Substitutions in an antibody Fv against a DUF1799 protein

The starting design was an antibody Fv, modelled with its loops spread over a largely helical surface of a DUF1799 domain-containing protein from Rhodanobacteraceae. Every structure here was computed, and every effect on binding was predicted from those structures rather than measured.

Target sequence: MPALRAYDTCETQWRVGAGGAVGLDYTACIATLTLYLPRWNKELPTADLTVPELLDDLRTIEQAMLTGMAEKAEKERQQRESEGHE

Starting design: VH: QVQLVQSGAEVKKPGASVKVSCKASGYTSTADFDNWVRQAPGQGLEWMGWIFPALGMTNYAQKVQGRVTMTADTSTSTAYMDLRSLRSDDTAVYYCARAEVEFGYRVTIIMRVWGQGTTVTVSS VL: DIVMTQTPLSLSVTPGQPASISCKSSQSLVLSNGVTRLYWYLQKPGQPPQLLIYEVSNRASGVPDRFSGSGSGTDFTLKISRVEAEDVGIYYCMQKYFLQYTFGQGTKVEIK

The two are predicted to dock like this:
């Protein structure tokens, strides 16, 4: 739950390079998480959330997302090459 | 092109359980979220929850919390929704819907690909 | 809990004429960087829903430019500049807020 709240809040902070998404903007993510953390700790009183814990969770989700994006991009590239022929 | 193909129609009695499957054909990704949305006869759409298969994380709508379990088998690209303690007001068409990364002018996650729907009828 | 209210609930349109559907949320949907997670779906007869518009005003791939979305805060509008026979169905607005999705009640659009 908390990790997914962190991701949902930071979903708007993807950095994009020439080849697609390259990672989340962690400066923006830290600022955003810091703003919401007091509210979330009131809503989830047993969680006792901290920014470092949320960032560790966020990195785990980020890596799964980047892996999935890279896999999809590679399959699309391979399909264009097999269809394109030159 | 991803297609989502769902299991066939079910007729159940109150108190029983139903498990609906949703198999993806084509490419699947660890970035995808699988949503479940239902629609009672003559009614609107009601979101039930999602699963993030890559990490096994789930999030359920309050109305079905405690009665629903969503799972995924990444080796077969199949998501499952198990609804227990069925009541007559659970009669609906159940859709799976995949939220995918959209690479428009902003990277975002959108619920774009939908299965054909599975009719579940709960009657005494 | 966020409530999404659509008006009208039903709309009968002469082909070639415009249509407009309103969606109102019970609270603001704006996120920290100004992004608003408001979506429009069309459910044609006998079909699953299909995405038309994401994040207020962005057309999904393959959606004709006669569809446009607008709005901010709590008030959102879907417009169809010239309704065609293939546009018949039920239109839903949807929002995403703190991992939860909420649909409006739907607006049925039919051809006169």
């Amino acid at each position: 739950m908390p990790a997914l709240r962190a991701y949902d809040t930071c979903e708007t902070q993807w950095r994009v390079g020439a080849g697609g998404a390259v990672g989340l903007d962690y400066t923006a993510c830290i600022a955003t998480l810091t703003l919401y953390l007091p509210r979330w700790n009131k809503e989830l009183p047993t969680a006792d959330l901290t920014v470092p814990e949320l960032l560790d969770d966020l990195r785990t989700i980020e890596q799964a997302m980047l892996t999935g994006m890279a896999e999809k991009a590679e399959k699309e590239r391979q399909q264009r090459e097999s269809e394109g022929h030159e | 092109q991803v297609q989502l193909v769902q299991s066939g129609a079910e007729v159940k009695k109150p108190g029983a359980s139903v498990k609906v499957s949703c198999k993806a054909s084509g490419y699947t990704s660890t970035a995808d979220f699988d949503n479940w949305v239902r629609q009672a006869p003559g009614q609107g759409l009601e979101w039930m929850g999602w699963i993030f298969p890559a990490l096994g994380m789930t999030n359920y709508a309050q109305k079905v919390q405690g009665r629903v379990t969503m799972t995924a088998d990444t080796s077969t690209s199949t998501a499952y929704m198990d609804l227990r303690s069925l009541r007559s007001d659970d009669t609906a068409v159940y859709y799976c819907a995949r939220a995918e990364v959209e690479f428009g002018y902003r990277v975002t996650i959108i619920m774009r690909v939908w299965g054909q729907g599975t009719t579940v009828t709960v009657s005494s | 809990d966020i409530v999404m209210t659509q008006t009208p609930l039903s709309l009968s349109v002469t082909p070639g004429q415009p249509a407009s559907i309103s969606c109102k949320s019970s609270q603001s949907l704006v996120l920290s960087n100004g992004v608003t997670r408001l979506y429009w779906y069309l459910q044609k007869p006998g079909q699953p829903p299909q995405l038309l518009i994401y994040e207020v005003s962005n057309r999904a791939s393959g959606v004709p430019d006669r569809f446009s979305g607008s709005g901010s805060g709590t008030d959102f509008t879907l417009k169809i500049s010239r309704v065609e026979a293939e546009d018949v169905g039920i239109y839903y607005c949807m929002q995403k807020y703190f991992l939860q999705y909420t649909f409006g009640q739907g607006t049925k659009v039919e051809i006169k």

Residues are numbered sequentially along each chain, not by an antibody scheme, and those called heavy or light belong to the binder. The heavy chain lay along the target helix running through Ile61, Ala64, Met65 and Met69, and its CDR3 also reached target Trp14. The light chain covered a more polar area, with light Arg37 and Lys96 paired to target Asp8 and Glu11, and light Phe98 resting against target Tyr36 and Arg39. This design was the first lead, and each subsequent one was built on the current lead and compared with it.

The first substitution was heavy V107N, and by the model's reckoning it gave a far weaker binder. The valine, in heavy CDR3, had rested against target Trp14 and Met69, whereas the asparagine variant could not be placed on the target with confidence. The two side chains are similar in size, so the likely cost was in setting a polar amide against a greasy surface.

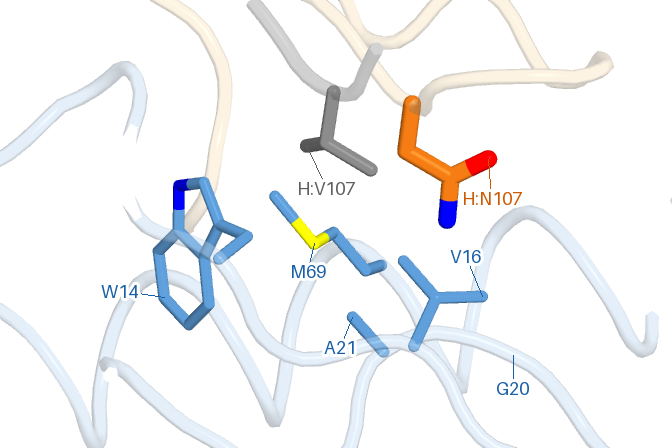
Heavy V107N, with the old side chain in gray, the new one in orange and target residues including Trp14 and Met69 in blue. These views use one predicted model apiece and draw its polar contacts as dashes; some don't hold up in repeat predictions, and the text doesn't count them.

Heavy D32A came out as probably neutral for binding. Neither aspartate nor alanine kept a steady contact with the target from this CDR1 position. Heavy Thr30 lost its hydrogen bonds to the backbone of target Ala64 and Gly68, and light Phe98 left target Tyr36, apparently at little cost. The aspartate was retained.

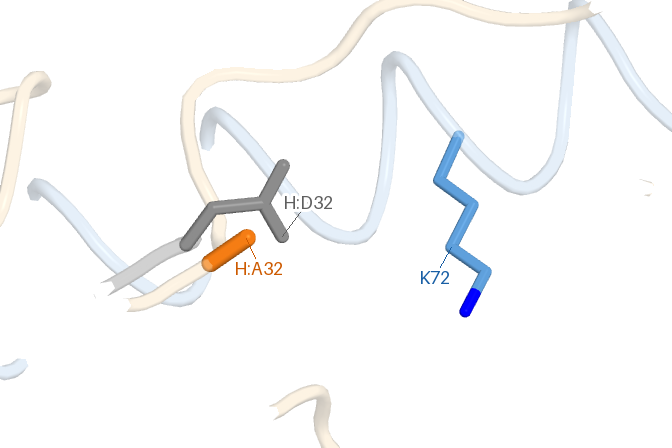
Heavy D32A, shown with target Lys72.

For heavy R106H, the prediction was essentially no change in binding. The arginine had only grazed target Glu11 and Thr12, and the histidine settled against Thr12. That modest contact seemed to offer no net advantage, and the current lead stood.

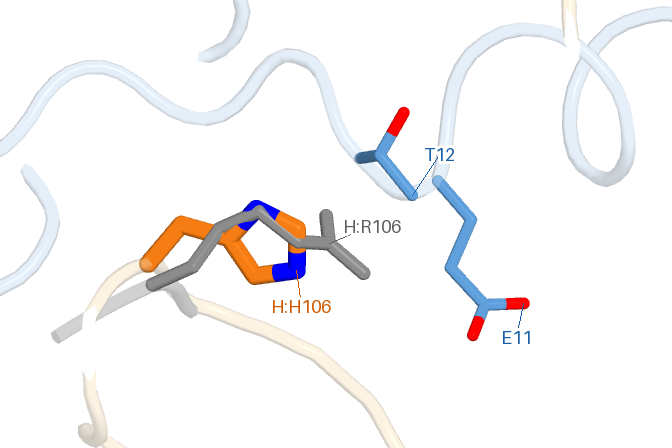
Heavy R106H, shown with target Glu11 and Thr12.

The verdict on heavy V107I was that predicted binding stayed about the same. Isoleucine kept the contacts with target Trp14 and Met69 and extended to Val16 and Ala21, while heavy Tyr27 gained a hydrogen bond to the backbone of target Lys72. Taken with the asparagine result, this suggested that the site needed a hydrophobic side chain but had little use for extra reach. Valine stayed.

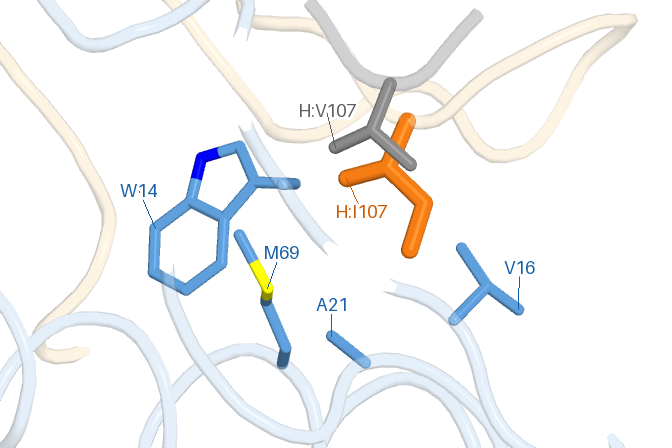
Heavy V107I among target Trp14, Val16, Ala21 and Met69.

Had light F98S been made in the current lead, binding would probably have been severely compromised. The phenylalanine ring in light CDR3 had lain against target Tyr36 and Arg39, and with serine the model found no convincing arrangement of the complex. A small hydroxyl side chain presumably could not replace that broad packing surface.

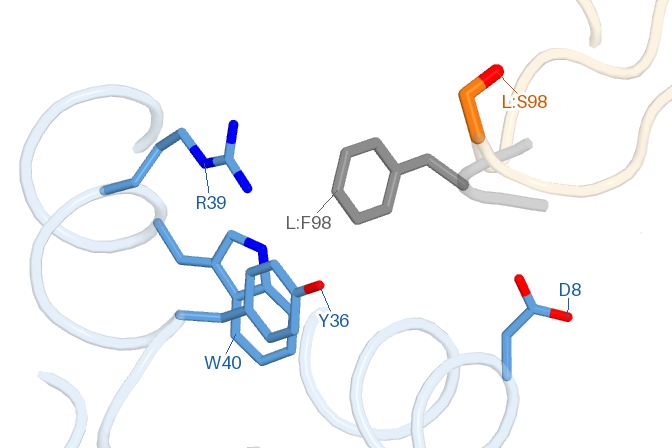
Light F98S, shown with target Asp8, Tyr36, Arg39 and Trp40.

The model judged the light R37S design a far weaker binder than the current lead. This CDR1 arginine had formed salt bridges with target Asp8 and Glu11, and had also leaned on Asp8 and hydrogen-bonded to its backbone. No reliable complex emerged with serine, which has neither the charge nor the length to do those jobs.

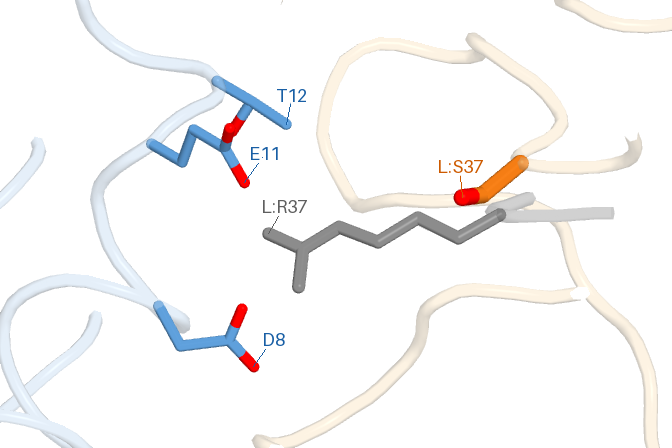
Light R37S, shown with target Asp8, Glu11 and Thr12.

Heavy Y27I was marked as probably a better binder. The tyrosine in heavy CDR1 had touched only target Lys75, but isoleucine lay along Lys72, Lys75, Glu76 and Gln79. Such residues have polar tips on aliphatic stems, and a compact branched side chain may have fitted among the stems better than a flat ring. Heavy Ser29 also came against target Lys72, although heavy Thr30 lost its hydrogen bonds to the target backbone and heavy Phe103 left target Met69. This design became the current lead.

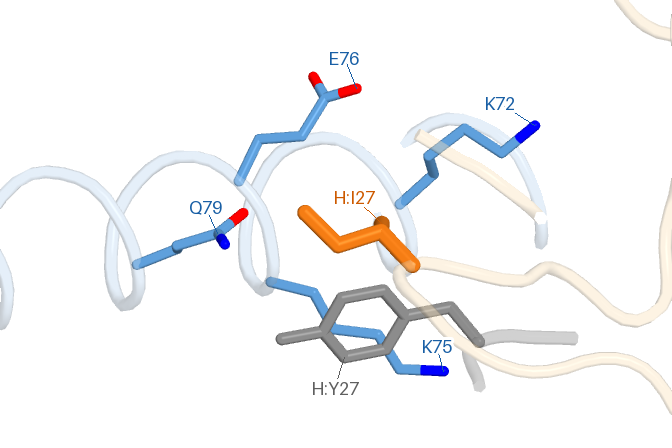
Heavy Y27I beside target Lys72, Lys75, Glu76 and Gln79.

Light F98W brought no appreciable change in computed binding. In the current lead, the phenylalanine now sat against target Thr9 and Trp40, with a hydrogen bond from its backbone to target Asp8. Tryptophan preserved that bond and the Trp40 contact, trading Thr9 for target Arg5 and Tyr36. The larger ring was accommodated without evident benefit and was not carried forward.

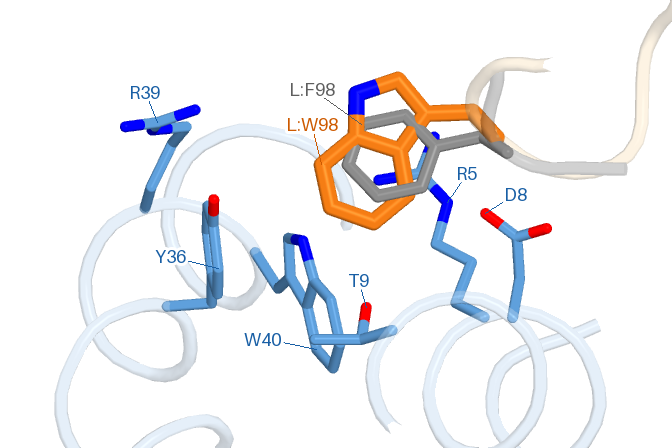
Light F98W, with target residues including Arg5, Thr9, Tyr36 and Trp40.

The upshot of heavy I27L was that modelled binding was largely unaffected. Leucine held on to target Lys72, Lys75 and Glu76 but not Gln79, and elsewhere light Phe98 regained target Arg39. The exact branching of this aliphatic side chain therefore seemed unimportant, and isoleucine was kept.

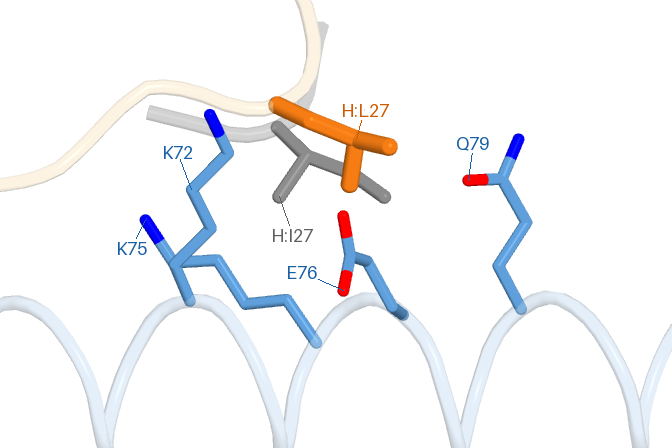
Heavy I27L beside target Lys72, Lys75, Glu76 and Gln79.

Light F98S came up again, now alongside heavy Ile27, where it would probably have weakened binding. Serine made no lasting contact, giving up the packing against target Thr9 and Trp40 and the backbone hydrogen bond to Asp8. The backbone of heavy Ile109 gained a hydrogen bond to target Glu11, evidently too little to compensate. The loss was plain, though smaller than in the starting design, and again argued for a ring here.

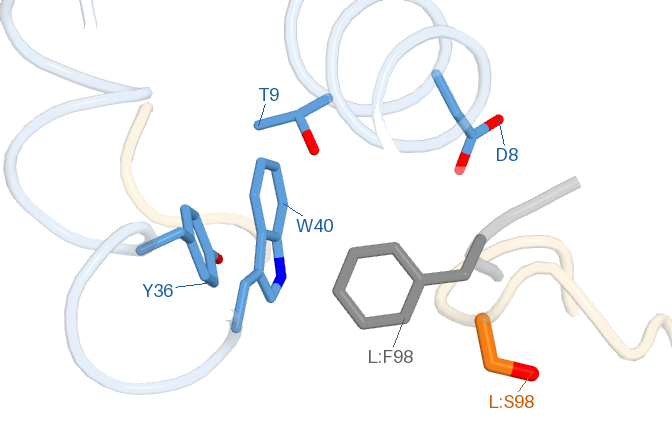
Light F98S, shown with target Asp8, Thr9, Tyr36 and Trp40.

By the model's estimate, light K96E made a far weaker binder than the current lead. The lysine had formed a salt bridge with target Glu11, and the glutamate variant could not be docked with any certainty. Reversing the charge would bring a carboxylate close to target Asp8 and Glu11, most likely turning attraction into repulsion.

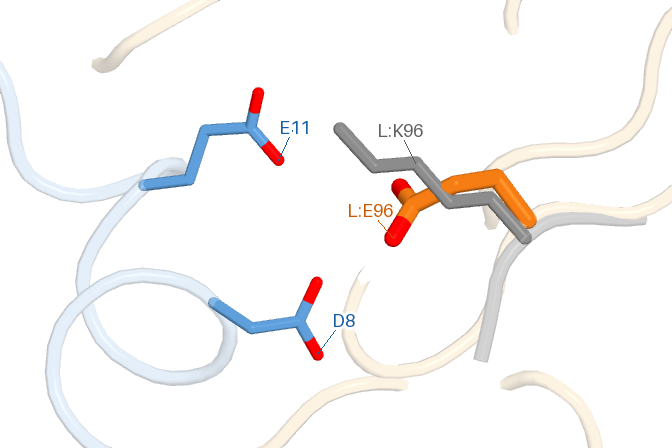
Light K96E laid onto the earlier design's pose, with target Asp8 and Glu11.

Light F98Y registered as a probable improvement in binding. Tyrosine kept the backbone hydrogen bond to target Asp8, packed against Arg5, Asp8 and Trp40, and added a hydrogen bond to Trp40. Gaining a polar partner while keeping the ring was a plausible reason, though the interface shifted elsewhere too. Heavy Phe103 returned to target Met69, the heavy Ile109 backbone bonded to target Glu11, and light Ser32 met target Tyr36, while heavy Ala31 and Val107 lost touch with target Met65 and Val16, respectively. The design became the current lead.

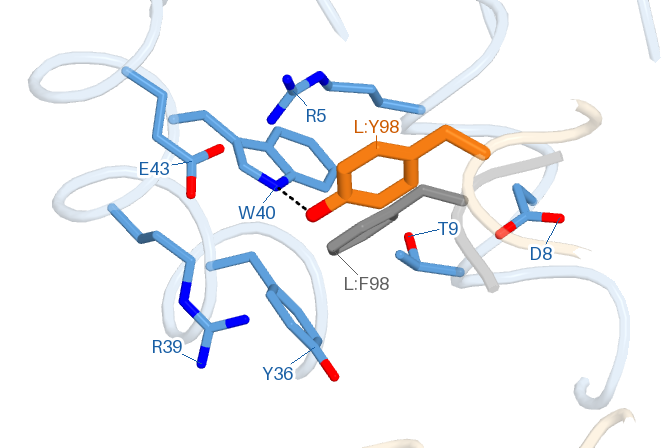
Light F98Y, with target residues including Arg5, Asp8 and Trp40.

With light K96R, the predicted change was a large increase in binding. Lysine had been bridging to target Glu11 alone in the current lead, whereas arginine engaged both Asp8 and Glu11. Its longer reach and broad guanidinium group probably suited it to spanning the two carboxylates. Heavy Phe33 and Phe103 also picked up target Met65 and Ala21, respectively, while packing was lost between heavy Met57 and target Leu4, heavy Arg106 and target Thr12, and light Tyr98 and target Asp8. Arginine joined heavy Ile27 and light Tyr98 in the current lead.

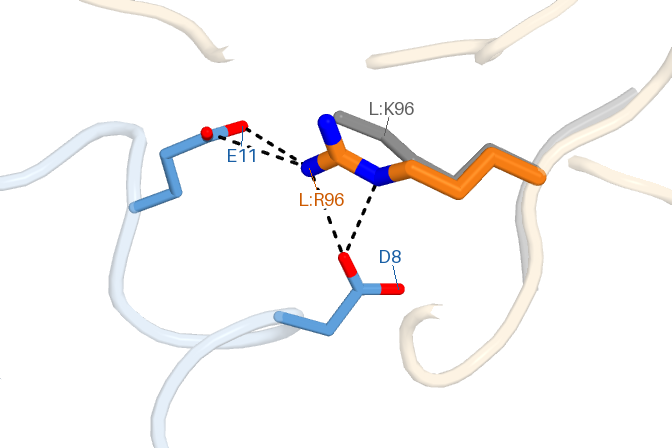
Light K96R, shown with target Asp8 and Glu11.

Heavy T30S, on balance, left expected binding where it was. Threonine and serine both merely brushed target Glu71, so the methyl group had little apparent role. The salt bridge that heavy Arg106 was by then making with target Glu11 disappeared without a clear penalty. Threonine was retained.

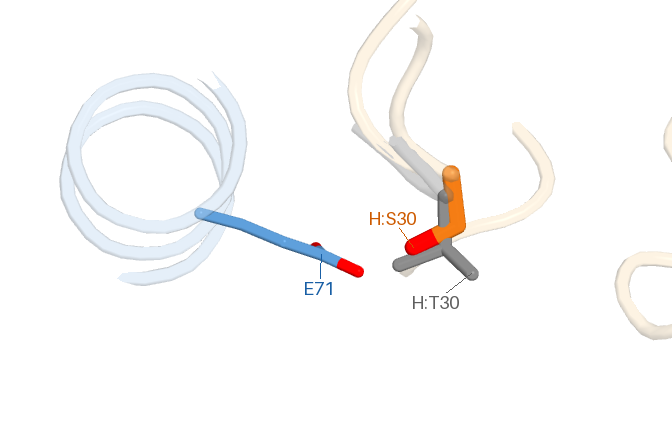
Heavy T30S near target Glu71.

Had light L31I been made, binding would probably have been little altered. The leucine in light CDR1 had only skimmed target Asp8 and Tyr36. Isoleucine packed against Asp8, as did light Tyr98, but light Arg37 stopped packing there, light Asn33 stopped packing against target Thr12, and heavy Arg106 lost its salt bridge to target Glu11. The gains and losses may have cancelled, and the current lead stood.

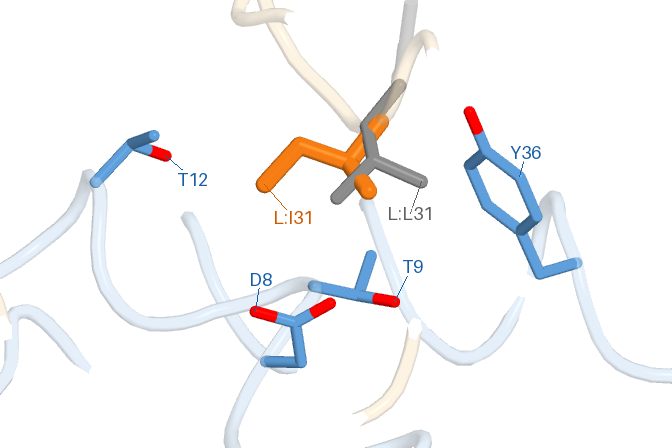
Light L31I, shown with target Asp8, Thr9, Thr12 and Tyr36.

The model rated light L99Y a weaker binder than the current lead. Tyrosine kept the leucine's contacts with target Leu4 and Tyr7 and added Asp8, and heavy Ala31, Phe33 and Trp50 gained target Met65, Leu4 and Met1, respectively. Against that, heavy Asn59 left target Leu4, heavy Phe103 left target Ala21, and the heavy Ile109 backbone lost its hydrogen bond to target Glu11. The contacts alone did not explain the outcome, though the bulkier ring may have disturbed how the Fv was seated. Leucine stayed.

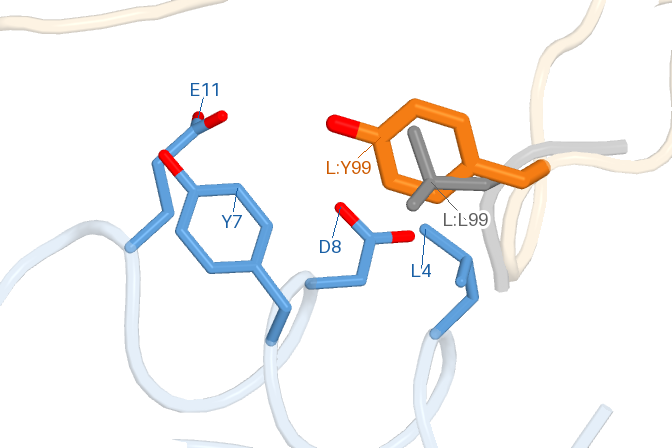
Light L99Y among target Leu4, Tyr7, Asp8 and Glu11.

The best design overall carried heavy Y27I, light F98Y and light K96R, and was predicted to bind far better than the starting design, with a confidently modelled interface.

Final design: VH: QVQLVQSGAEVKKPGASVKVSCKASGITSTADFDNWVRQAPGQGLEWMGWIFPALGMTNYAQKVQGRVTMTADTSTSTAYMDLRSLRSDDTAVYYCARAEVEFGYRVTIIMRVWGQGTTVTVSS VL: DIVMTQTPLSLSVTPGQPASISCKSSQSLVLSNGVTRLYWYLQKPGQPPQLLIYEVSNRASGVPDRFSGSGSGTDFTLKISRVEAEDVGIYYCMQRYYLQYTFGQGTKVEIK

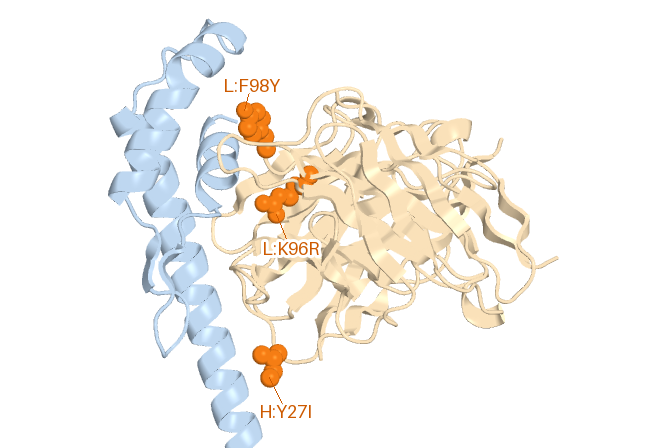
The whole final complex, with the target in pale blue, the binder in pale orange and the side chains changed by heavy Y27I, light F98Y and light K96R as orange spheres.

Taken together, the predictions favored positive charge facing target Asp8 and Glu11, best supplied by arginine at both light 37 and light 96. They favored an aromatic ring at light 98, especially a tyrosine able to hydrogen-bond to target Trp40. On the heavy chain they favored aliphatic side chains in two places: valine or isoleucine at 107, against target Trp14, and isoleucine or leucine at 27, along target Lys72, Lys75 and Glu76. The substitutions tried at heavy 30, 32 and 106 and at light 31 made little difference. The things to avoid, as far as the modelling went, were removing or reversing the positive charge opposite the acidic pair, putting a small polar residue at heavy 107 or light 98, and enlarging light Leu99 to tyrosine.